# Substitutions in a minibinder against an XRE-family regulator

The target is a Phyllobacterium transcriptional regulator with an XRE-family helix-turn-helix domain.

Target sequence: MFAPYQLIRAARVALDLRQDELSERAGVSTRAVRQIENGYPVARSTMEQVQGALEEMGVTFVRGGKGYGPGMRLPTSIVARQKFNPC

Starting binder: QSIEEALKIILENKDGKEKEVTLSELEKLDISEYLPDEGGSSEIFISLEAVSLEALKELKKIYEKKYKKSKKINYKLIINILKIFIAIYQ

Backbone model:
């Protein structure tokens, strides 16, 4: 099962990636990344490529369970070393 | 309910020991054992929460001001966590 689109977007931000950088890594168009991150339907293979790229870069997506919603695990090194974006 | 008390982060050190903290607690915590310079990998767990985007943005501005004044690493970590939460809801 795929992670919620909100967590896909948050994972990209956590990795300090622009949408075009994620699309390049995943091998999909930047438009496809924007569609995913805004909750629009995309082909299953497109979602597999984008989520797979994020997982390869260190994100672990966790389904919701007993008494908690879905989430993600991130290496602290990524969060602590994140560069500030220009915006 | 204050976002600083409502948002929970789980920190895991290199030994796999977990500690659940609020942002308020994270501000005061000695985080040295959770930083990469301790020779291991650590993780942060972040989950979807029911919070206001505007409140998250306002809180981030507060911590950015604190960081400009003191450069404490705890503030930098909190700012980055808030950026991630903001991305969840925008």
């Amino acid at each position: 099962m795929f992670a919620p689109y909100q967590l896909i977007r948050a994972a990209r931000v956590a990795l300090d990636l622009r949408q075009d950088e994620l699309s390049e890594r995943a091998g999909v168009s930047t438009r496809a990344v924007r569609q995913i991150e805004n909750g629009y339907p995309v082909a299953r293979s497109t979602m597999e490529q984008v989520q797979g790229a994020l997982e390869e870069m260190g994100v672990t997506f966790v389904r919701g369970g007993k008494g908690y919603g879905p989430g993600m695990r991130l290496p602290t090194s990524i969060v602590a070393r994140q560069k500030f974006n220009p915006c | 309910q204050s976002i600083e008390e409502a948002l929970k982060i789980i920190l895991e050190n290199k030994d796999g020991k977990e500690k659940e903290v609020t942002l308020s607690e994270l501000e005061k915590l000695d985080i040295s054992e959770y930083l990469p310079d301790e020779g291991g990998s650590s993780e942060i767990f972040i989950s979807l929460e029911a919070v206001s985007l505007e409140a998250l943005k306002e809180l981030k501005k507060i911590y950015e001001k604190k960081y400009k004044k003191s450069k404490k690493i705890n503030y930098k970590l909190i700012i980055n966590i808030l950026k991630i939460f903001i991305a969840i809801y925008q």

All structures and binding effects here are computed predictions, not measurements.

## Design 1: I88V

Q: The starting binder is the first template. Its third-helix I88 rests against target L7 and A10, and its backbone hydrogen-bonds to R9. What does valine do?

A: The calculation shows no preference, so the template stays. Valine keeps these contacts, suggesting that the extra methyl group adds little.

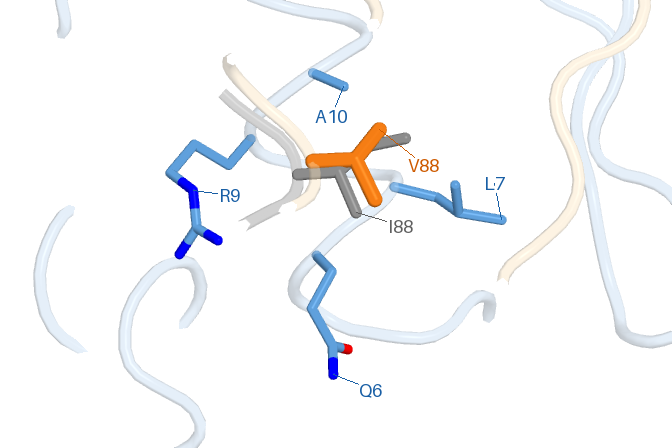
I88V near target L7, R9 and A10, with the old side chain gray, the new one orange and target residues blue. Throughout, dashed lines are the polar contacts of just the one model drawn; a bond that most other predictions lack is treated as absent in the text.

## Design 2: Y67K

Q: Binder Y67, in the second helix, lies against target F84. How does lysine compare?

A: Predicted binding is essentially unchanged. Lysine makes no lasting target contact, so the aromatic pairing seems dispensable.

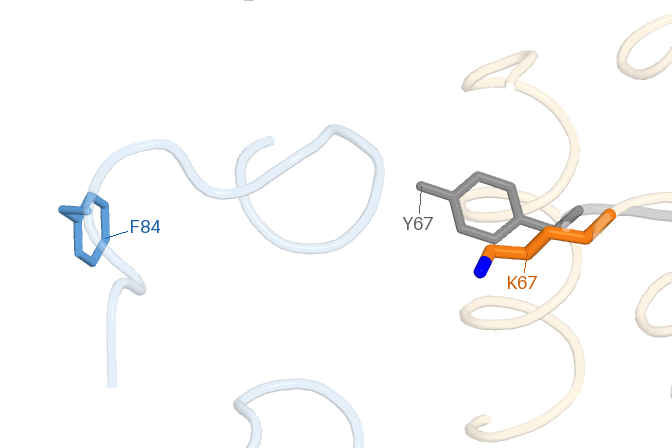
Y67K with target F84.

## Design 3: Y34V/F45Y/K83F

Q: In the binder, loop residue Y34 grazes target T76, third-strand F45 covers target V62 and G71 to R73, and third-helix K83 meets target V13 and hydrogen-bonds to Q82. What if all three change?

A: The calculation strongly disfavors the combination, and it is dropped. No reliable complex emerges, so contacts cannot single out a cause.

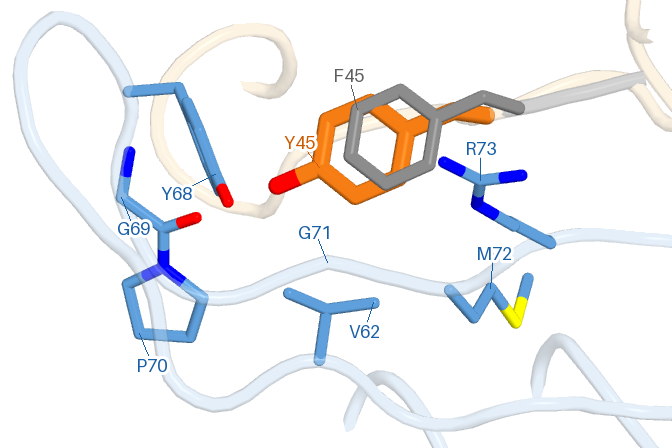
F45Y with target V62 and Y68 to R73.

## Design 4: F45M

Q: Binder F45 spreads its ring over target V62, G71, M72 and R73. What happens with methionine?

A: The modelled interaction holds level, and the template stays. Methionine reaches only V62 and G71, while binder Y34, K76 and L77 gain contacts. The ring appears unnecessary.

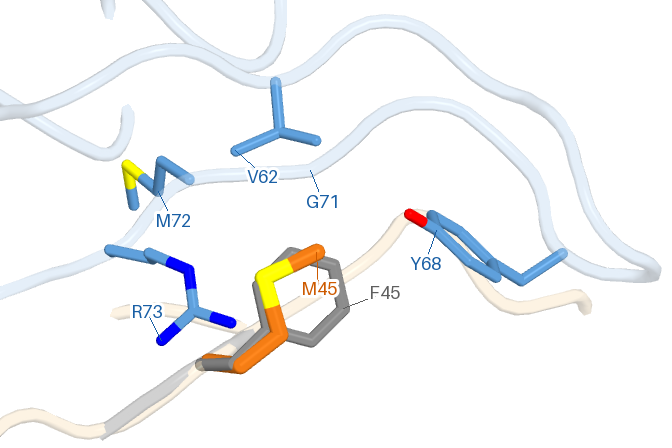
F45M with target V62, G71, M72 and R73.

## Design 5: E12D/E18F/N80E

Q: Binder strand residues E12 and E18 form salt bridges with target R73. Third-helix N80 hydrogen-bonds to the backbone of target V79 and touches Q82. How do these substitutions fare?

A: They are heavily disfavored by the calculation and discarded. The binder cannot be placed with confidence. Shortening one acid and removing another may disrupt pairing with R73, but N80E could also contribute.

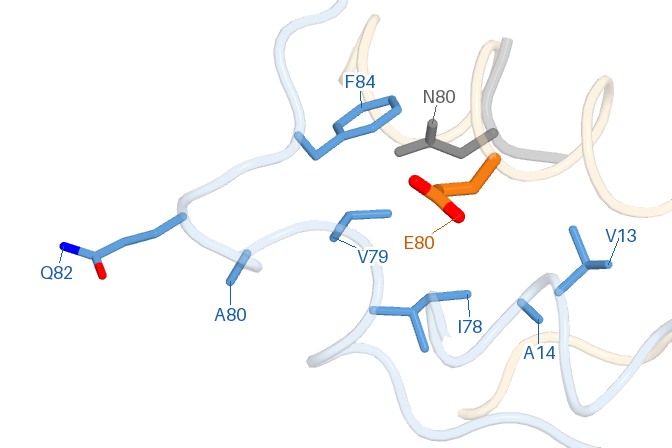
N80E near target V79, Q82 and F84.

## Design 6: E43S/N80I

Q: Binder E43, in the third strand, lies along target R73 and L74 and forms a salt bridge with R73. Binder N80 hydrogen-bonds to target V79. What follows from replacing both?

A: The prediction hardly moves, leaving the template in place. Serine only skims the target, while isoleucine nestles against V79, Q82 and F84. Binder Y34 and K76 gain hydrogen bonds, perhaps offsetting the losses.

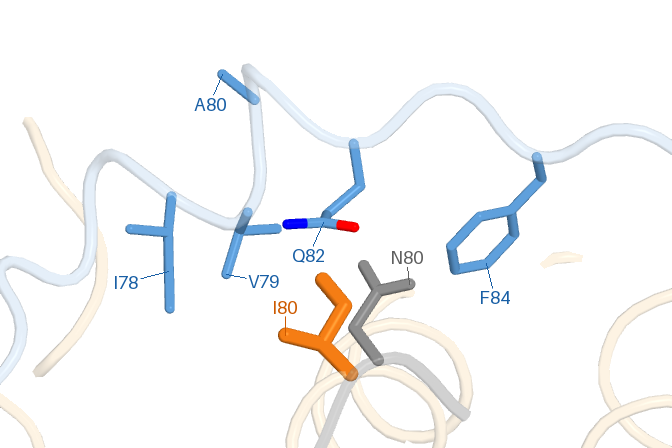
N80I with target V79, Q82 and F84.

## Design 7: N80S

Q: Binder N80 contacts target V79 and Q82. What does the shorter serine do?

A: The calculation is indifferent. Serine hydrogen-bonds to Q82 instead of V79, so this position seems to accept different ways of meeting the target.

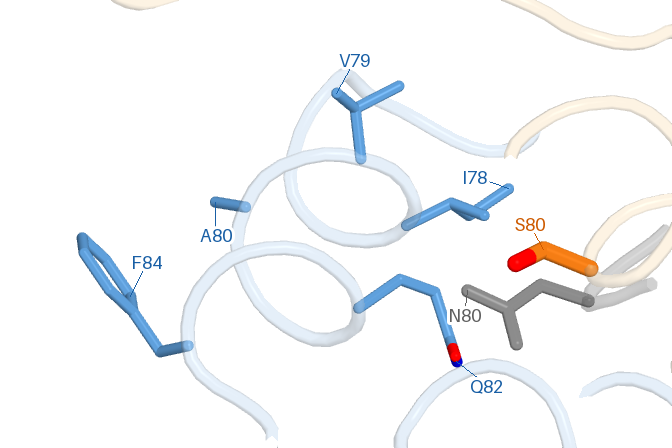
N80S with target V79 and Q82.

## Design 8: A55S/I62E/K71G

Q: Binder A55 and I62, in the second helix, and loop residue K71 have no persistent target contacts. What does changing them do?

A: Modelled binding remains about the same, and the template stands. The replacements also stay off the interface, which probably explains it.

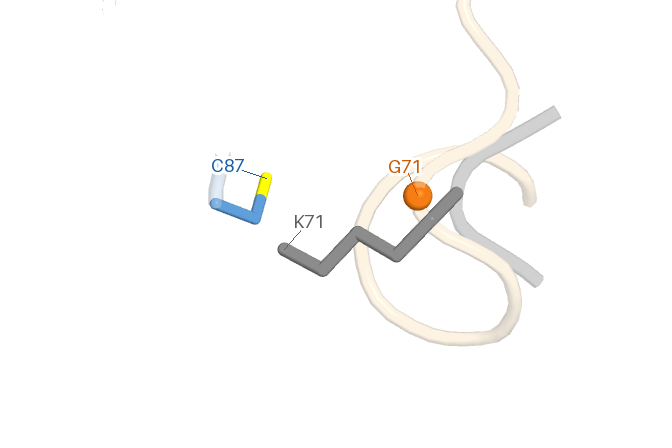
K71G with target C87.

## Design 9: K83S

Q: Binder K83 leans on target V13 and hydrogen-bonds to Q82. How does serine fare?

A: The modelled interaction gets weaker, so lysine stays. Serine loses both contacts, probably because it is too short, and binder I44 slips off target V79.

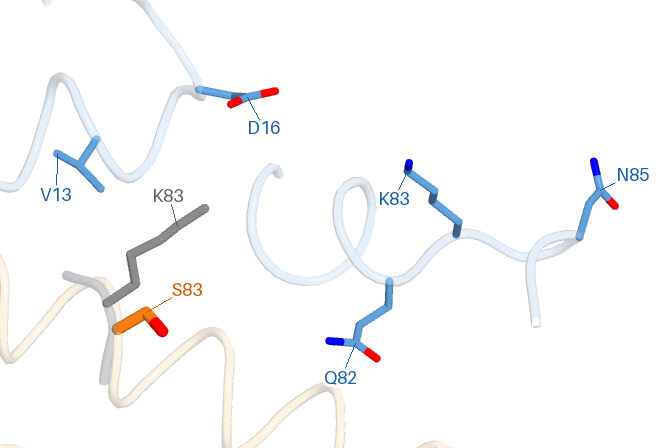
K83S near target V13 and Q82.

## Design 10: E18T/E43S

Q: Binder E18 and E43 both form salt bridges with target R73. What if both become neutral?

A: The calculation registers little difference, and the template is retained. Threonine loses contact and serine merely brushes the target. The remaining bridge, from binder E12, may suffice.

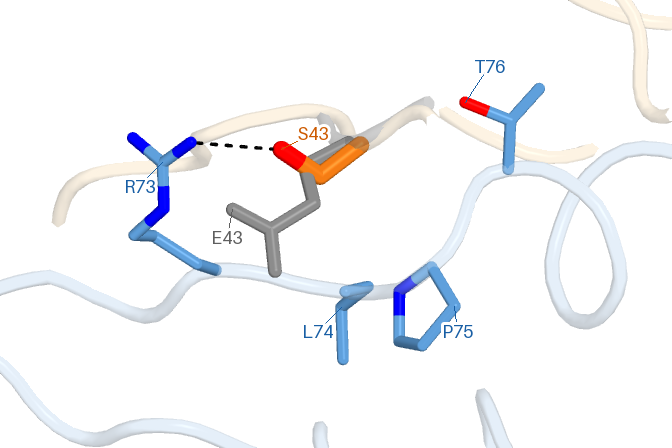
E43S with target R73 to T76.

## Design 11: P36A/I46A/A87I

Q: Binder loop residue P36 touches target S77, and third-strand I46 pairs backbones with target M72. Third-helix A87 sits against target A10 and V13, its backbone bonded to R9. What do these substitutions do together?

A: The modelled interaction gets much weaker, and none is adopted. A36 still touches S77, but A46 loses the M72 pairing. I87 presses against R9, A10 and V13, and both it and binder I88 lack their backbone bonds to R9. A loosened strand or a crowded helix could be responsible.

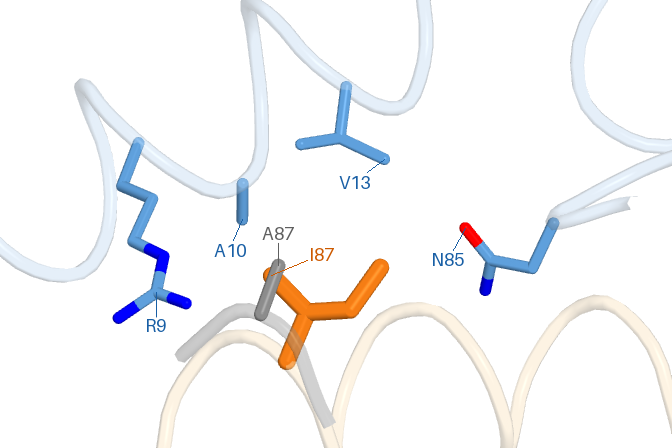
A87I with target R9, A10 and V13.

## Design 12: L48M

Q: Binder L48, in the third strand, contacts target P4, L7 and P70 and pairs backbones with P70. How does methionine compare?

A: It is favored by the calculation, and this design becomes the template. Methionine keeps those contacts and adds target Q6. Its longer, flexible side chain probably fits this largely nonpolar patch better.

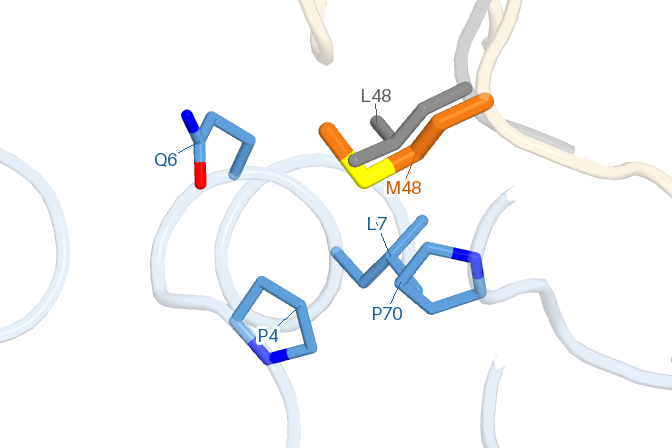
L48M with target P4, Q6, L7 and P70.

## Design 13: I81V/I88V

Q: In the binder's third helix, I81 grazes target V79, and I88 meets target L7, R9 and A10. What if both shrink?

A: The calculation disfavors the pair, so the template stays. V88 keeps its contacts, but binder positions 77, 81 and 84 all lose target V79. Since I88V alone was neutral on the earlier template, I81V is the likelier cause, perhaps through poorer support of the helix.

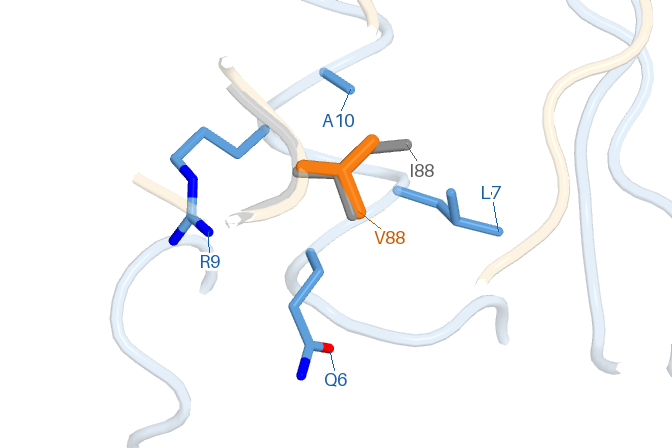
I88V with target Q6, L7, R9 and A10.

## Design 14: I44Y

Q: Binder I44, in the third strand, pairs backbones with target L74 and touches T76 and V79. What does tyrosine do?

A: The modelled interaction weakens, and isoleucine is kept. Tyrosine preserves the pairing and lies against L74 and T76, but loses V79, as does binder I84. Binder N80 also loses its hydrogen bond there. The ring may be too bulky for this cluster.

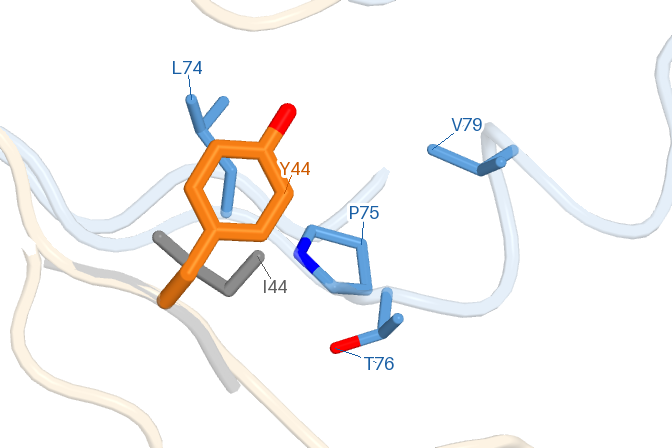
I44Y with target L74, T76 and V79.

## Design 15: P36A/S42N/F45E

Q: In the template, P36 touches target T76 and S77, loop residue S42 makes backbone hydrogen bonds with T76, and F45 covers target V62 and G71 to R73. How does this trio fare?

A: The modelled interaction gets stronger, and all three enter the template. A36 leaves the interface, N42 keeps the T76 bonds, and E45 trades broad nonpolar contact for a salt bridge with R73. Binder L35 and I44 gain contacts with T76. The added charge pairing is a plausible reason, though no substitution is isolated.

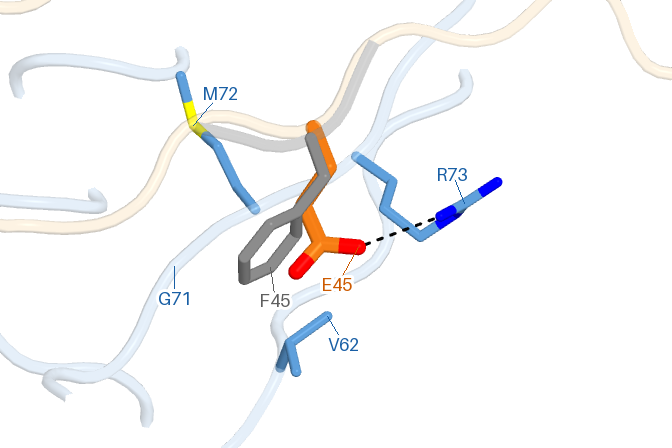
F45E with target V62, G71, M72 and R73.

## Design 16: A6S/I88Y

Q: Binder loop residue A6 has no regular target contact, while I88 meets target L7, R9 and A10. What do serine and tyrosine bring?

A: The calculation favors them, and both are carried forward. S6 stays off the interface. Y88 keeps the R9 bond and lies against Q6 and L7, while binder M48 gives up its packing with Q6 and P70. The ring's broader surface may explain the gain, though an indirect effect of A6S remains possible.

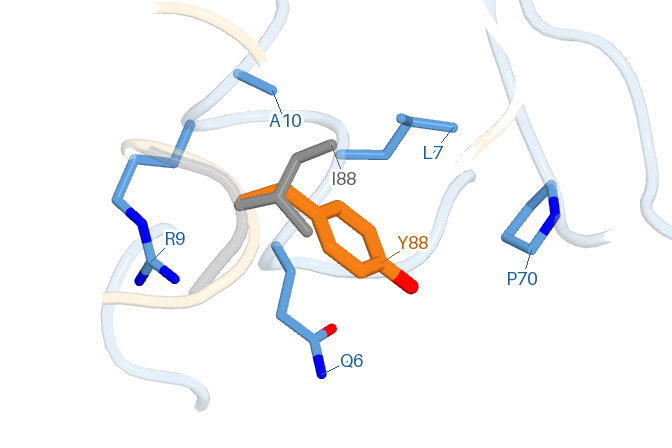
I88Y with target Q6, L7, R9, A10 and P70.

## What the target wants from a binder

Design 16 is the best overall, carrying A6S/P36A/S42N/F45E/L48M/I88Y. Its modelled interface is confident, and the calculation strongly favors it over the start.

Final binder: QSIEESLKIILENKDGKEKEVTLSELEKLDISEYLADEGGSNEIEISMEAVSLEALKELKKIYEKKYKKSKKINYKLIINILKIFIAYYQ

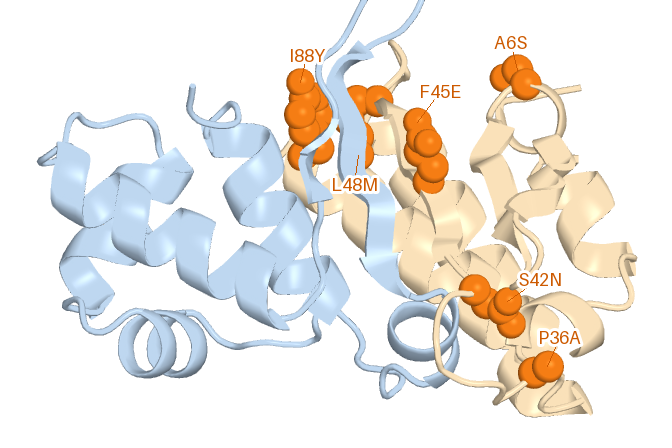
The final complex, with the target pale blue, the binder pale orange and the substituted side chains as orange spheres.

The predictions favor a binder strand that pairs backbones with the target, using positions 42, 44, 46 and 48 against target T76, L74, M72 and P70. Isoleucine is preferred over tyrosine at 44, and methionine over leucine at 48, beside target L7. Glutamates at binder 12, 18, 43 and 45 surround target R73, although those at 18 and 43 were dispensable together on the starting template.

The binder's third helix supplies the other main surface. The favored design has nonpolar L77 and I84 against target V79, a small A87 against target A10 and V13, and aromatic Y88 beside target Q6 and L7, with backbone bonds to R9. Binder positions 67 and 80 appear tolerant.

The predictions argue against tyrosine at binder 44, serine at 83 and probably valine at 81. They also warn against Y34V/F45Y/K83F, E12D/E18F/N80E and P36A/I46A/A87I as combinations, without showing which members do the harm.